Student: Which surface of the target does this nanobody cover?

Tutor: The target is regulatory protein zeste from Macrosiphum euphorbiae, possibly just one domain of it. The binder covers two helices rich in acidic and nonpolar side chains, the loop after the second, and a basic stretch near the N-terminus.

Student: Here is the target: MSCEKRKKSQSVTNDQKTAMVDFLNNHSDLLKGKHSATFTKHIAAKQWQELTDLLNSIPGPIKYWKAWRRVRTNKLKFILKRIFMIDEIGNDDI

And the starting nanobody, numbered sequentially rather than by an antibody scheme: DVQLVESGGGVVQPGGSLRLSCVASGYVPSIGSMGWYRQAPGKEREKVAHIYYGDYKIYADSAKGRFTISRDESKNTVYLQMNSLRPEDTAAYYCRAFDSYGDLEYWGQGTLVTVSS

Modelled complex:
Amino acid sequence: MSCEKRKKSQSVTNDQKTAMVDFLNNHSDLLKGKHSATFTKHIAAKQWQELTDLLNSIPGPIKYWKAWRRVRTNKLKFILKRIFMIDEIGNDDI
Amino acid sequence: DVQLVESGGGVVQPGGSLRLSCVASGYVPSIGSMGWYRQAPGKEREKVAHIYYGDYKIYADSAKGRFTISRDESKNTVYLQMNSLRPEDTAAYYCRAFDSYGDLEYWGQGTLVTVSS
């Protein structure tokens, strides 16, 4: 039996990017960043934390939730706009 | 502190099925994710399937549609159901686990799968 400390990547991995896209596909309100009667600030915060826990469990860099939100906006916006056919990625009001 | 023990490997004919199991023991509350990797002779070890936080599953392209990963958290066990096996699936199959933040990784000793007539 062996236990090793794995080397951490400095850049977001393809598995982390794919997981973010998959999560946002199933949580489209989080993609748009607009709150409503059924998608409140509290619900958005819980979903961002759930996504953060998922992404940090996948090999790659460890980031807090606002840094992962920045990855959505900065690294994935082209892909997300094409996949979900939207004009803008949300400017979140959290 | 964590030990992974695989079972379920063996020899099967093409088109057959096998179910691999991996039981974690020791300080199991530190385990955050579990999965399966394989290494054929002369090739690099590759991911087959892995279950991460929230039951998020990643499959290699070669496994999609034929293999199913699942886990039983009450038994600290991850399974790989392998259907429609082909000779190319012949490899040593290894269980892998990460702690909650992916800082520590654990490997089992492997179980051999041979697909041949």

Tutor: All structures and outcomes here are computed, with no experiment to confirm them. Each round mutates the binder and is compared with the template, the best design so far.

Student: What comes of Tyr53→Thr/Tyr101→Lys/Glu105→Arg?

Tutor: It ranks worse, with no reliable pose. Tyr53 in CDR2 lies against the target's Asp53 and Leu54, while Tyr101 and Glu105 in CDR3 hydrogen-bond to its N-terminal stretch. Threonine covers less surface, and added positive charge may suit that basic stretch poorly.

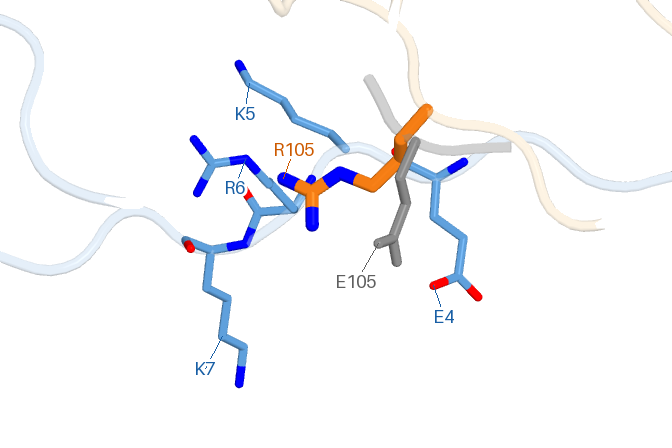
Glu105→Arg overlaid on the template's pose near target Glu4 to Lys7, with the old side chain gray, the new orange and target residues blue. Throughout, dashed lines are the polar contacts of just the one model drawn; only those that persist from model to model count as bonds in the text.

Student: And Tyr56→Asn/Phe98→Trp/Tyr101→Leu?

Tutor: The calculation strongly disfavors it and finds no convincing pose. Tyr56 in CDR2 rests on the target's Ala19, Leu54 and Ile58 and hydrogen-bonds to its Asp22; Phe98 in CDR3 meets its Arg6 and Pro59. Asparagine probably cannot span the first patch, though any of the three mutations could be responsible.

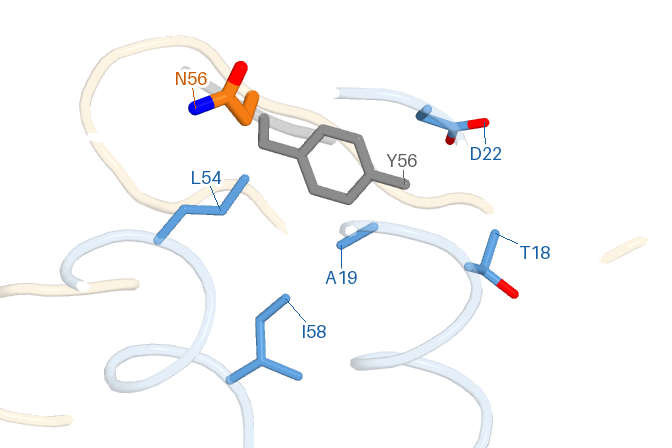
Tyr56→Asn overlaid on the template's pose near target Ala19, Asp22 and Leu54.

Student: What about Asp103→Glu alone?

Tutor: This is predicted to boost binding and becomes the template. Both residues make a backbone hydrogen bond with the target's Arg6 and a salt bridge with its Lys8. The contacts don't explain the gain, though the longer side chain may reach more comfortably.

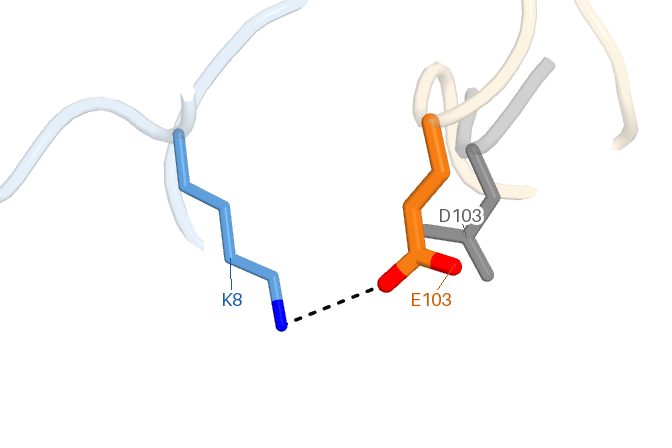
Asp103→Glu beside target Lys8.

Student: How does Tyr52→Gln/Leu104→Phe fare?

Tutor: It ranks far worse, and the pose becomes uncertain. Tyr52 in CDR2 covers the target's Ile58 and Pro59, a nonpolar surface that likely suits a ring better than an amide. Phenylalanine may also fit badly where Leu104 meets the target's Cys3 and Lys5.

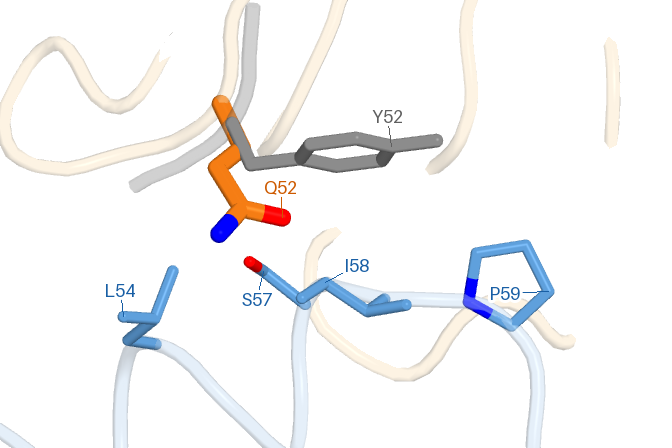
Tyr52→Gln overlaid on the template's pose near target Ser57, Ile58 and Pro59.

Student: And Tyr53→His/Glu103→Gln?

Tutor: The calculation favors the pair, so both are carried forward. His53 keeps the packing on the target's Asp53 and Leu54, and its hydrogen bond goes to the target's Glu50 instead of Asp53. Gln103 gives up the salt bridge but rests against the target's Ile62. Either could supply the gain.

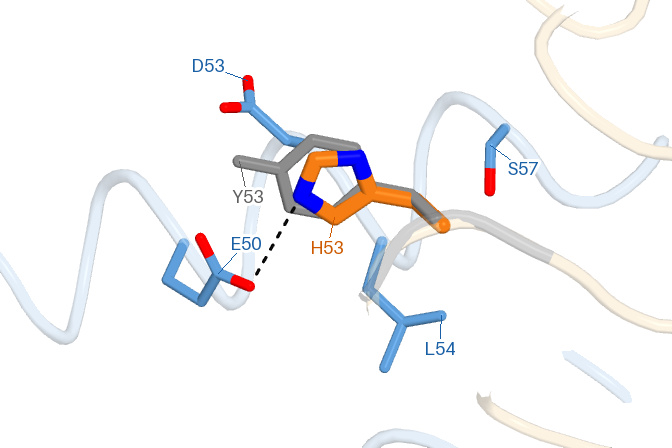
Tyr53→His among target Glu50, Asp53, Leu54 and Ser57.

Student: What does Ser33→Gln/Tyr56→His do?

Tutor: It is predicted to diminish binding sharply, leaving no dependable pose. Ser33 in CDR1 only grazes the target's Ser57, where glutamine may lack room. Histidine may fall short of the target's Asp22, which Tyr56 reaches with its hydroxyl.

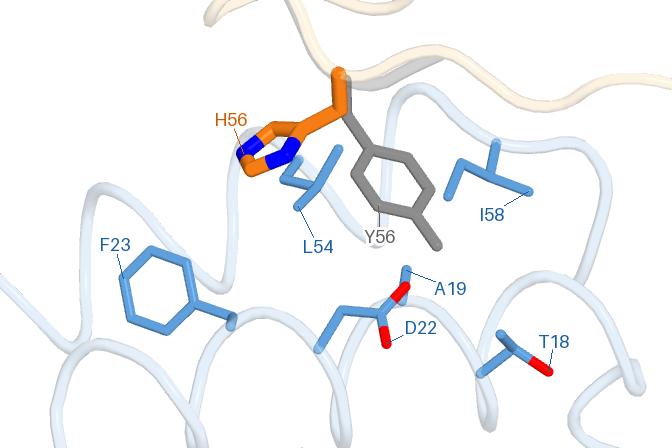
Tyr56→His overlaid on the template's pose near target Ala19, Asp22 and Leu54.

Student: How about Ile58→Leu/Gln103→Asn/Glu105→Ser?

Tutor: That ranks worse. Leu58 still touches the target's Asp15, but Asn103 loses the target's Ile62, and Ser105 loses a salt bridge to its Arg6. The shorter side chains may cost more than new contacts repay, including a salt bridge from binder Arg96 to target Glu4.

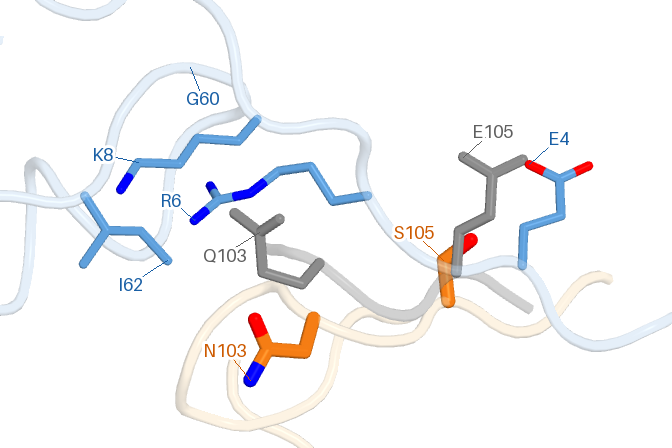
Gln103→Asn/Glu105→Ser near target Glu4, Arg6 and Ile62.

Student: And Tyr56→Phe/Phe98→Asn/Tyr106→Arg?

Tutor: The calculation disfavors it heavily. The pose shifts, and Phe56, lacking a hydroxyl, cannot hydrogen-bond to the target's Asp22. Asn98 and Arg106 make no lasting contact where rings had covered the target's Arg6, Pro59 and Cys3. These losses probably add up.

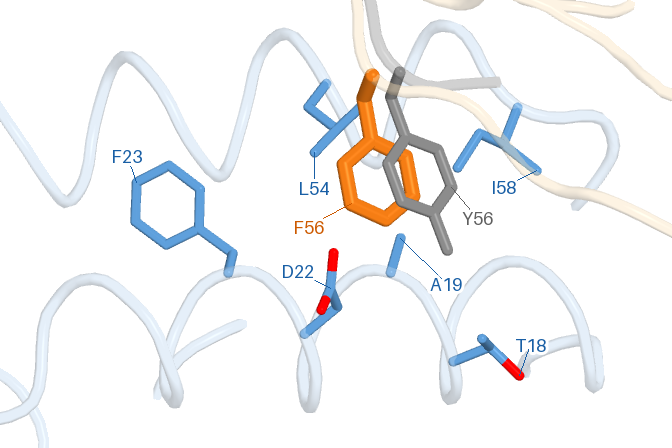
Tyr56→Phe near target Ala19, Asp22 and Leu54.

Student: What happens with Ser33→Gln by itself?

Tutor: It ranks far worse, without a credible pose. Serine's light contact with the target's Ser57 may mark a space too tight for glutamine. This mutation alone could account for the earlier result with His56, so that round says little about histidine.

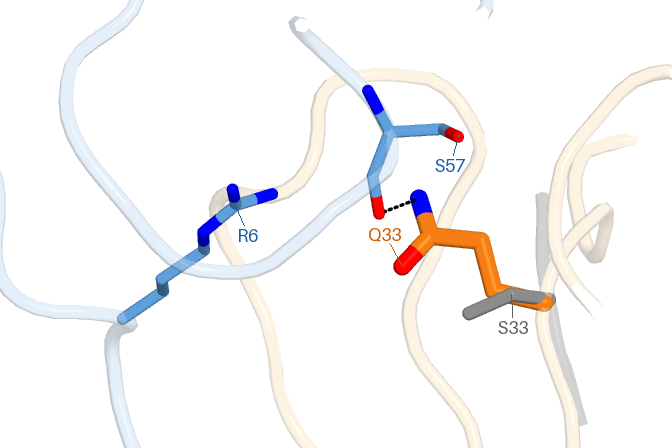
Ser33→Gln near target Arg6 and Ser57.

Student: What about Phe98→Tyr/Ser100→Ala/Gly102→Pro?

Tutor: Binding is predicted to get a boost, and all three join the template. Tyr98 keeps the target's Pro59 and trades its Arg6 for Ser57, while binder Ile31 in CDR1 settles onto the target's Asp53, Asn56 and Ser57. Ala100 makes only glancing contact and Pro102 nothing steady. Proline may stiffen CDR3, but the credit can't be divided.

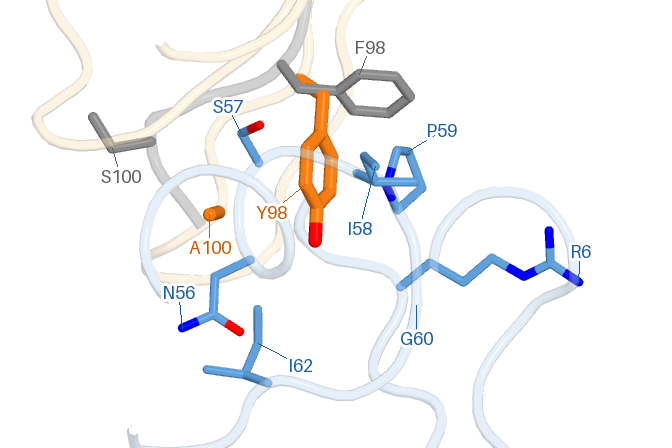
Phe98→Tyr/Ser100→Ala near target Asn56, Ser57, Pro59 and Ile62.

Student: And Ile58→Ser/Gln103→Asn/Glu105→Asp?

Tutor: It ranks about level, so the template stays. Ser58 leaves the target's Asp15, Asn103 loses hydrogen bonds to its Arg6 and Gly60, and position 105 stays peripheral. New packing by binder Ser33, Arg96 and Tyr98 along the target's Ser57 to Pro59 may compensate.

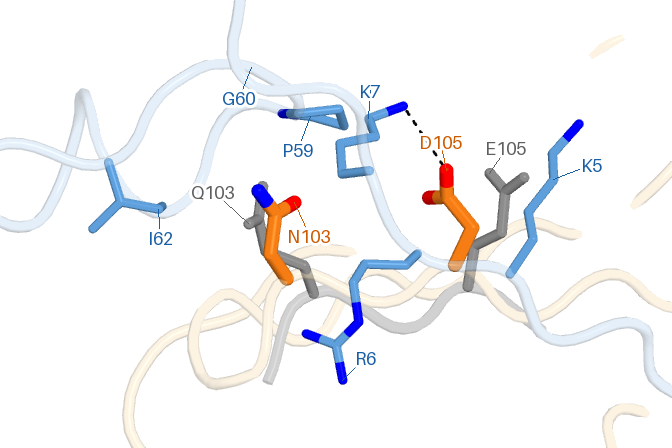
Gln103→Asn/Glu105→Asp near target Arg6, Gly60 and Ile62.

Student: How does Ile58→Phe/Ala100→Asp do?

Tutor: It is strongly disfavored by the calculation, and no pose is trustworthy. Phenylalanine may be too bulky where binder Ile58 meets target Asp15. Aspartate could also leave an unpaired charge where Ala100 brushes the target's Asn56 and Ile62.

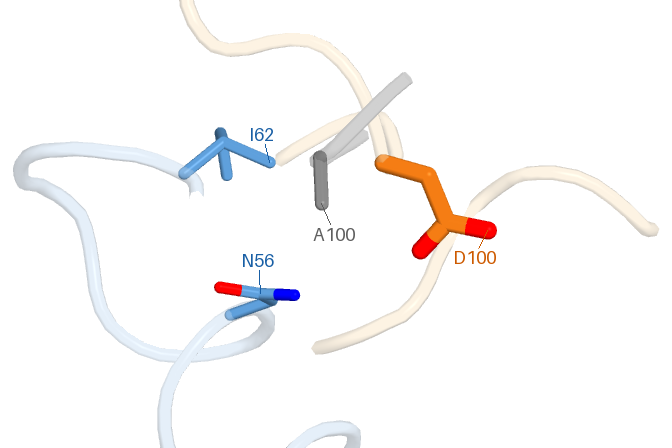
Ala100→Asp overlaid on the template's pose near target Asn56 and Ile62.

Student: And Tyr52→Arg/His53→Ser?

Tutor: This ranks much worse, with the binder's placement unresolved. Two rings disappear: Tyr52 from the target's Ser57 and Ile58, and His53 from its Glu50, Asp53 and Leu54. A flexible, charged chain and a tiny polar one probably cover that helix poorly.

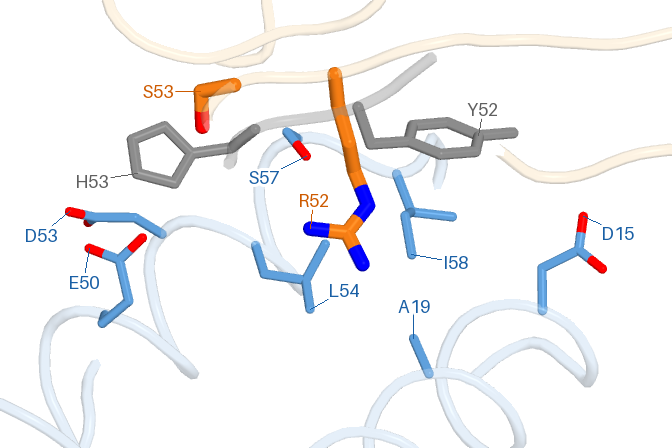
Tyr52→Arg/His53→Ser overlaid on the template's pose near target Glu50, Leu54, Ser57 and Ile58.

Student: What of Tyr56→Lys/Arg96→Val/Pro102→Glu?

Tutor: Predicted binding is greatly diminished, and no firm pose emerges. Lysine could in principle pair with the target's Asp22, but lacks a flat face for its Ala19 and Leu54. Arg96 and Pro102 have little direct contact, so replacing them might act through the shape of CDR3.

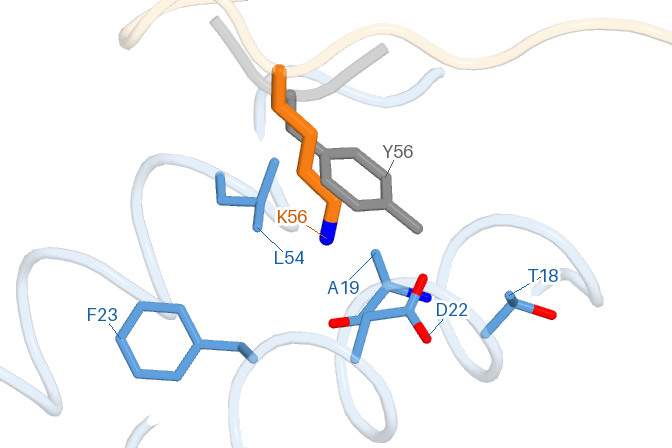
Tyr56→Lys overlaid on the template's pose near target Ala19, Asp22 and Leu54.

Student: And Tyr56→Phe/Ala100→Phe/Leu104→Arg?

Tutor: It ranks far worse and yields no reliable pose. Phe56 lacks the hydroxyl for the target's Asp22, Phe100 adds bulk near its Asn56 and Ile62, and Arg104 puts positive charge where leucine rested on its Lys5. Each is a plausible cause.

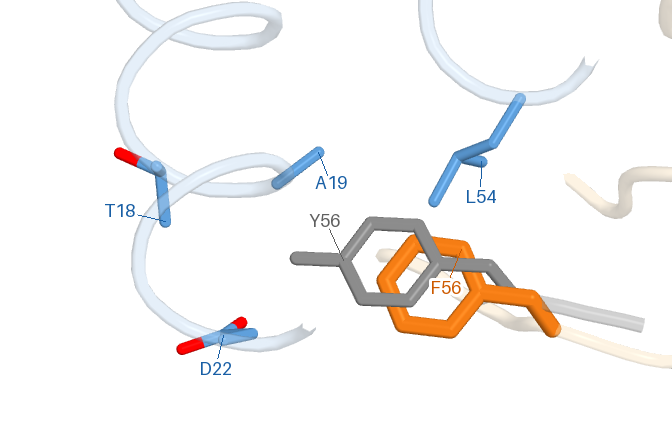
Tyr56→Phe overlaid on the template's pose near target Ala19, Asp22 and Leu54.

Student: What does Tyr98→Ile do alone?

Tutor: The calculation disfavors it by a wide margin. Isoleucine keeps the target's Pro59 but loses its Ser57, and binder Ile31 comes off the helix. New contacts from binder Tyr52 and Gln103 don't make up for that, suggesting that the ring helps seat its neighbors.

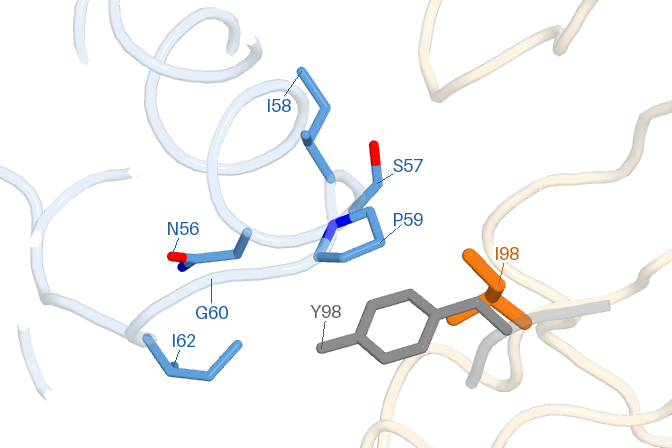
Tyr98→Ile near target Asn56, Ser57 and Pro59.

Student: And Gln103→Tyr?

Tutor: It is predicted to diminish binding. Tyrosine retains the hydrogen bonds to the target's Arg6 and Gly60, adds one to its Ile62 backbone, and gains packing on its Arg6 and Lys8. These contacts don't explain the drop; touching more isn't necessarily fitting better.

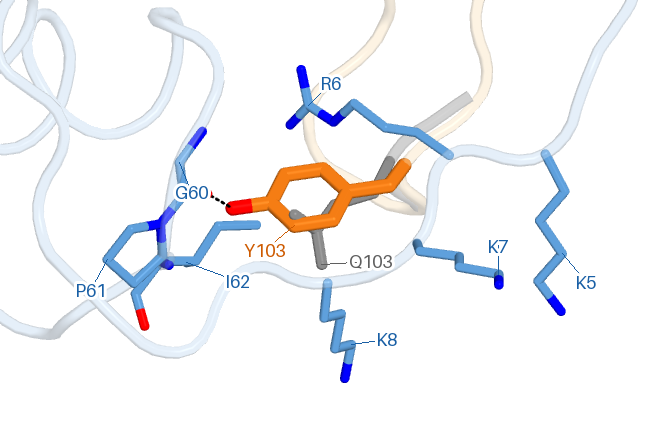
Gln103→Tyr near target Arg6, Lys8, Gly60 and Ile62.

Student: How about His53→Tyr/Arg96→Trp?

Tutor: The ranking is essentially unchanged, and the template stands. Tyr53 loses the hydrogen bond to the target's Glu50 but still covers its Asp53 and Leu54, while Trp96 sits more fully on its Pro59. The effects may cancel, or both may be small.

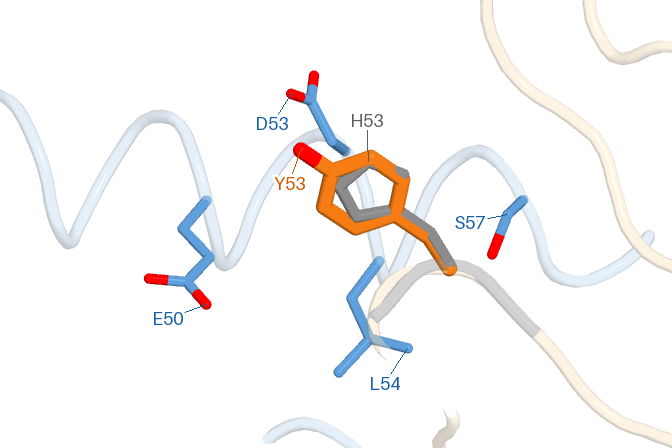
His53→Tyr among target Glu50, Asp53, Leu54 and Ser57.

Student: And Gly32→His/Ile58→Tyr?

Tutor: That ranks worse. His32 in CDR1 skims the target's Ser57 just as glycine does, and Tyr58 loses contact with its Asp15. Serine lost that contact too without a net penalty, so added bulk at either position may matter more.

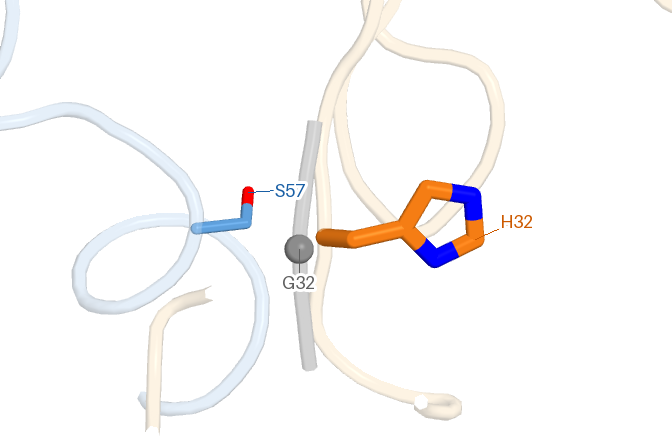
Gly32→His beside target Ser57.

Student: Which design is best overall?

Tutor: The template carrying Tyr53→His/Phe98→Tyr/Ser100→Ala/Gly102→Pro/Asp103→Gln ranks far better than the start, and its interface is predicted with confidence.

Its sequence is: DVQLVESGGGVVQPGGSLRLSCVASGYVPSIGSMGWYRQAPGKEREKVAHIYHGDYKIYADSAKGRFTISRDESKNTVYLQMNSLRPEDTAAYYCRAYDAYPQLEYWGQGTLVTVSS

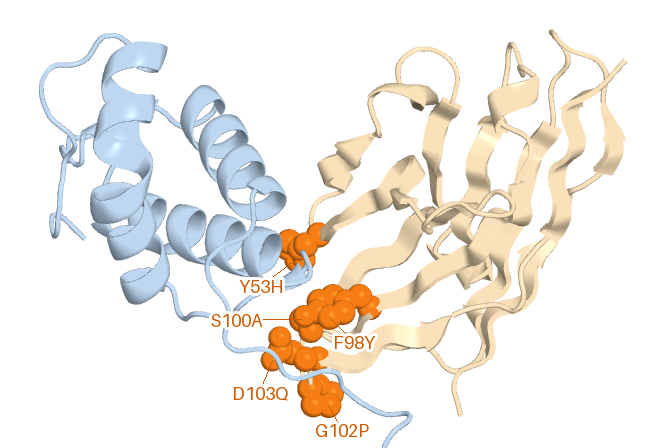
The whole final complex, with the target pale blue, the binder pale orange and side chains that differ from the start as orange spheres.

Student: So what does this target want from a binder?

Tutor: The predictions favor aromatic rings over its helices and the adjoining loop. Binder Tyr56 covers target Ala19 and Leu54 while hydrogen-bonding to Asp22, and Tyr52 covers target Ser57 and Ile58. Every variant replacing either ranks far worse, though always with other mutations present. Position 53 accepts histidine or tyrosine against target Asp53 and Leu54. Position 98 favors a ring over target Ser57 and Pro59, with binder Ile31 packed alongside.

Around that core, binder Lys47 in the framework pairs with target Asp15, and Leu104 rests on target Lys5. Position 103 suits a medium-length polar side chain, glutamate or glutamine, with its backbone bonded to target Arg6.

The clearest things to avoid, each seen alone, are glutamine for the small Ser33, isoleucine at 98 and tyrosine at 103. More tentatively, the predictions favor keeping position 100 small and uncharged, rings away from binder position 58, and extra positive charge away from the target's basic N-terminal stretch.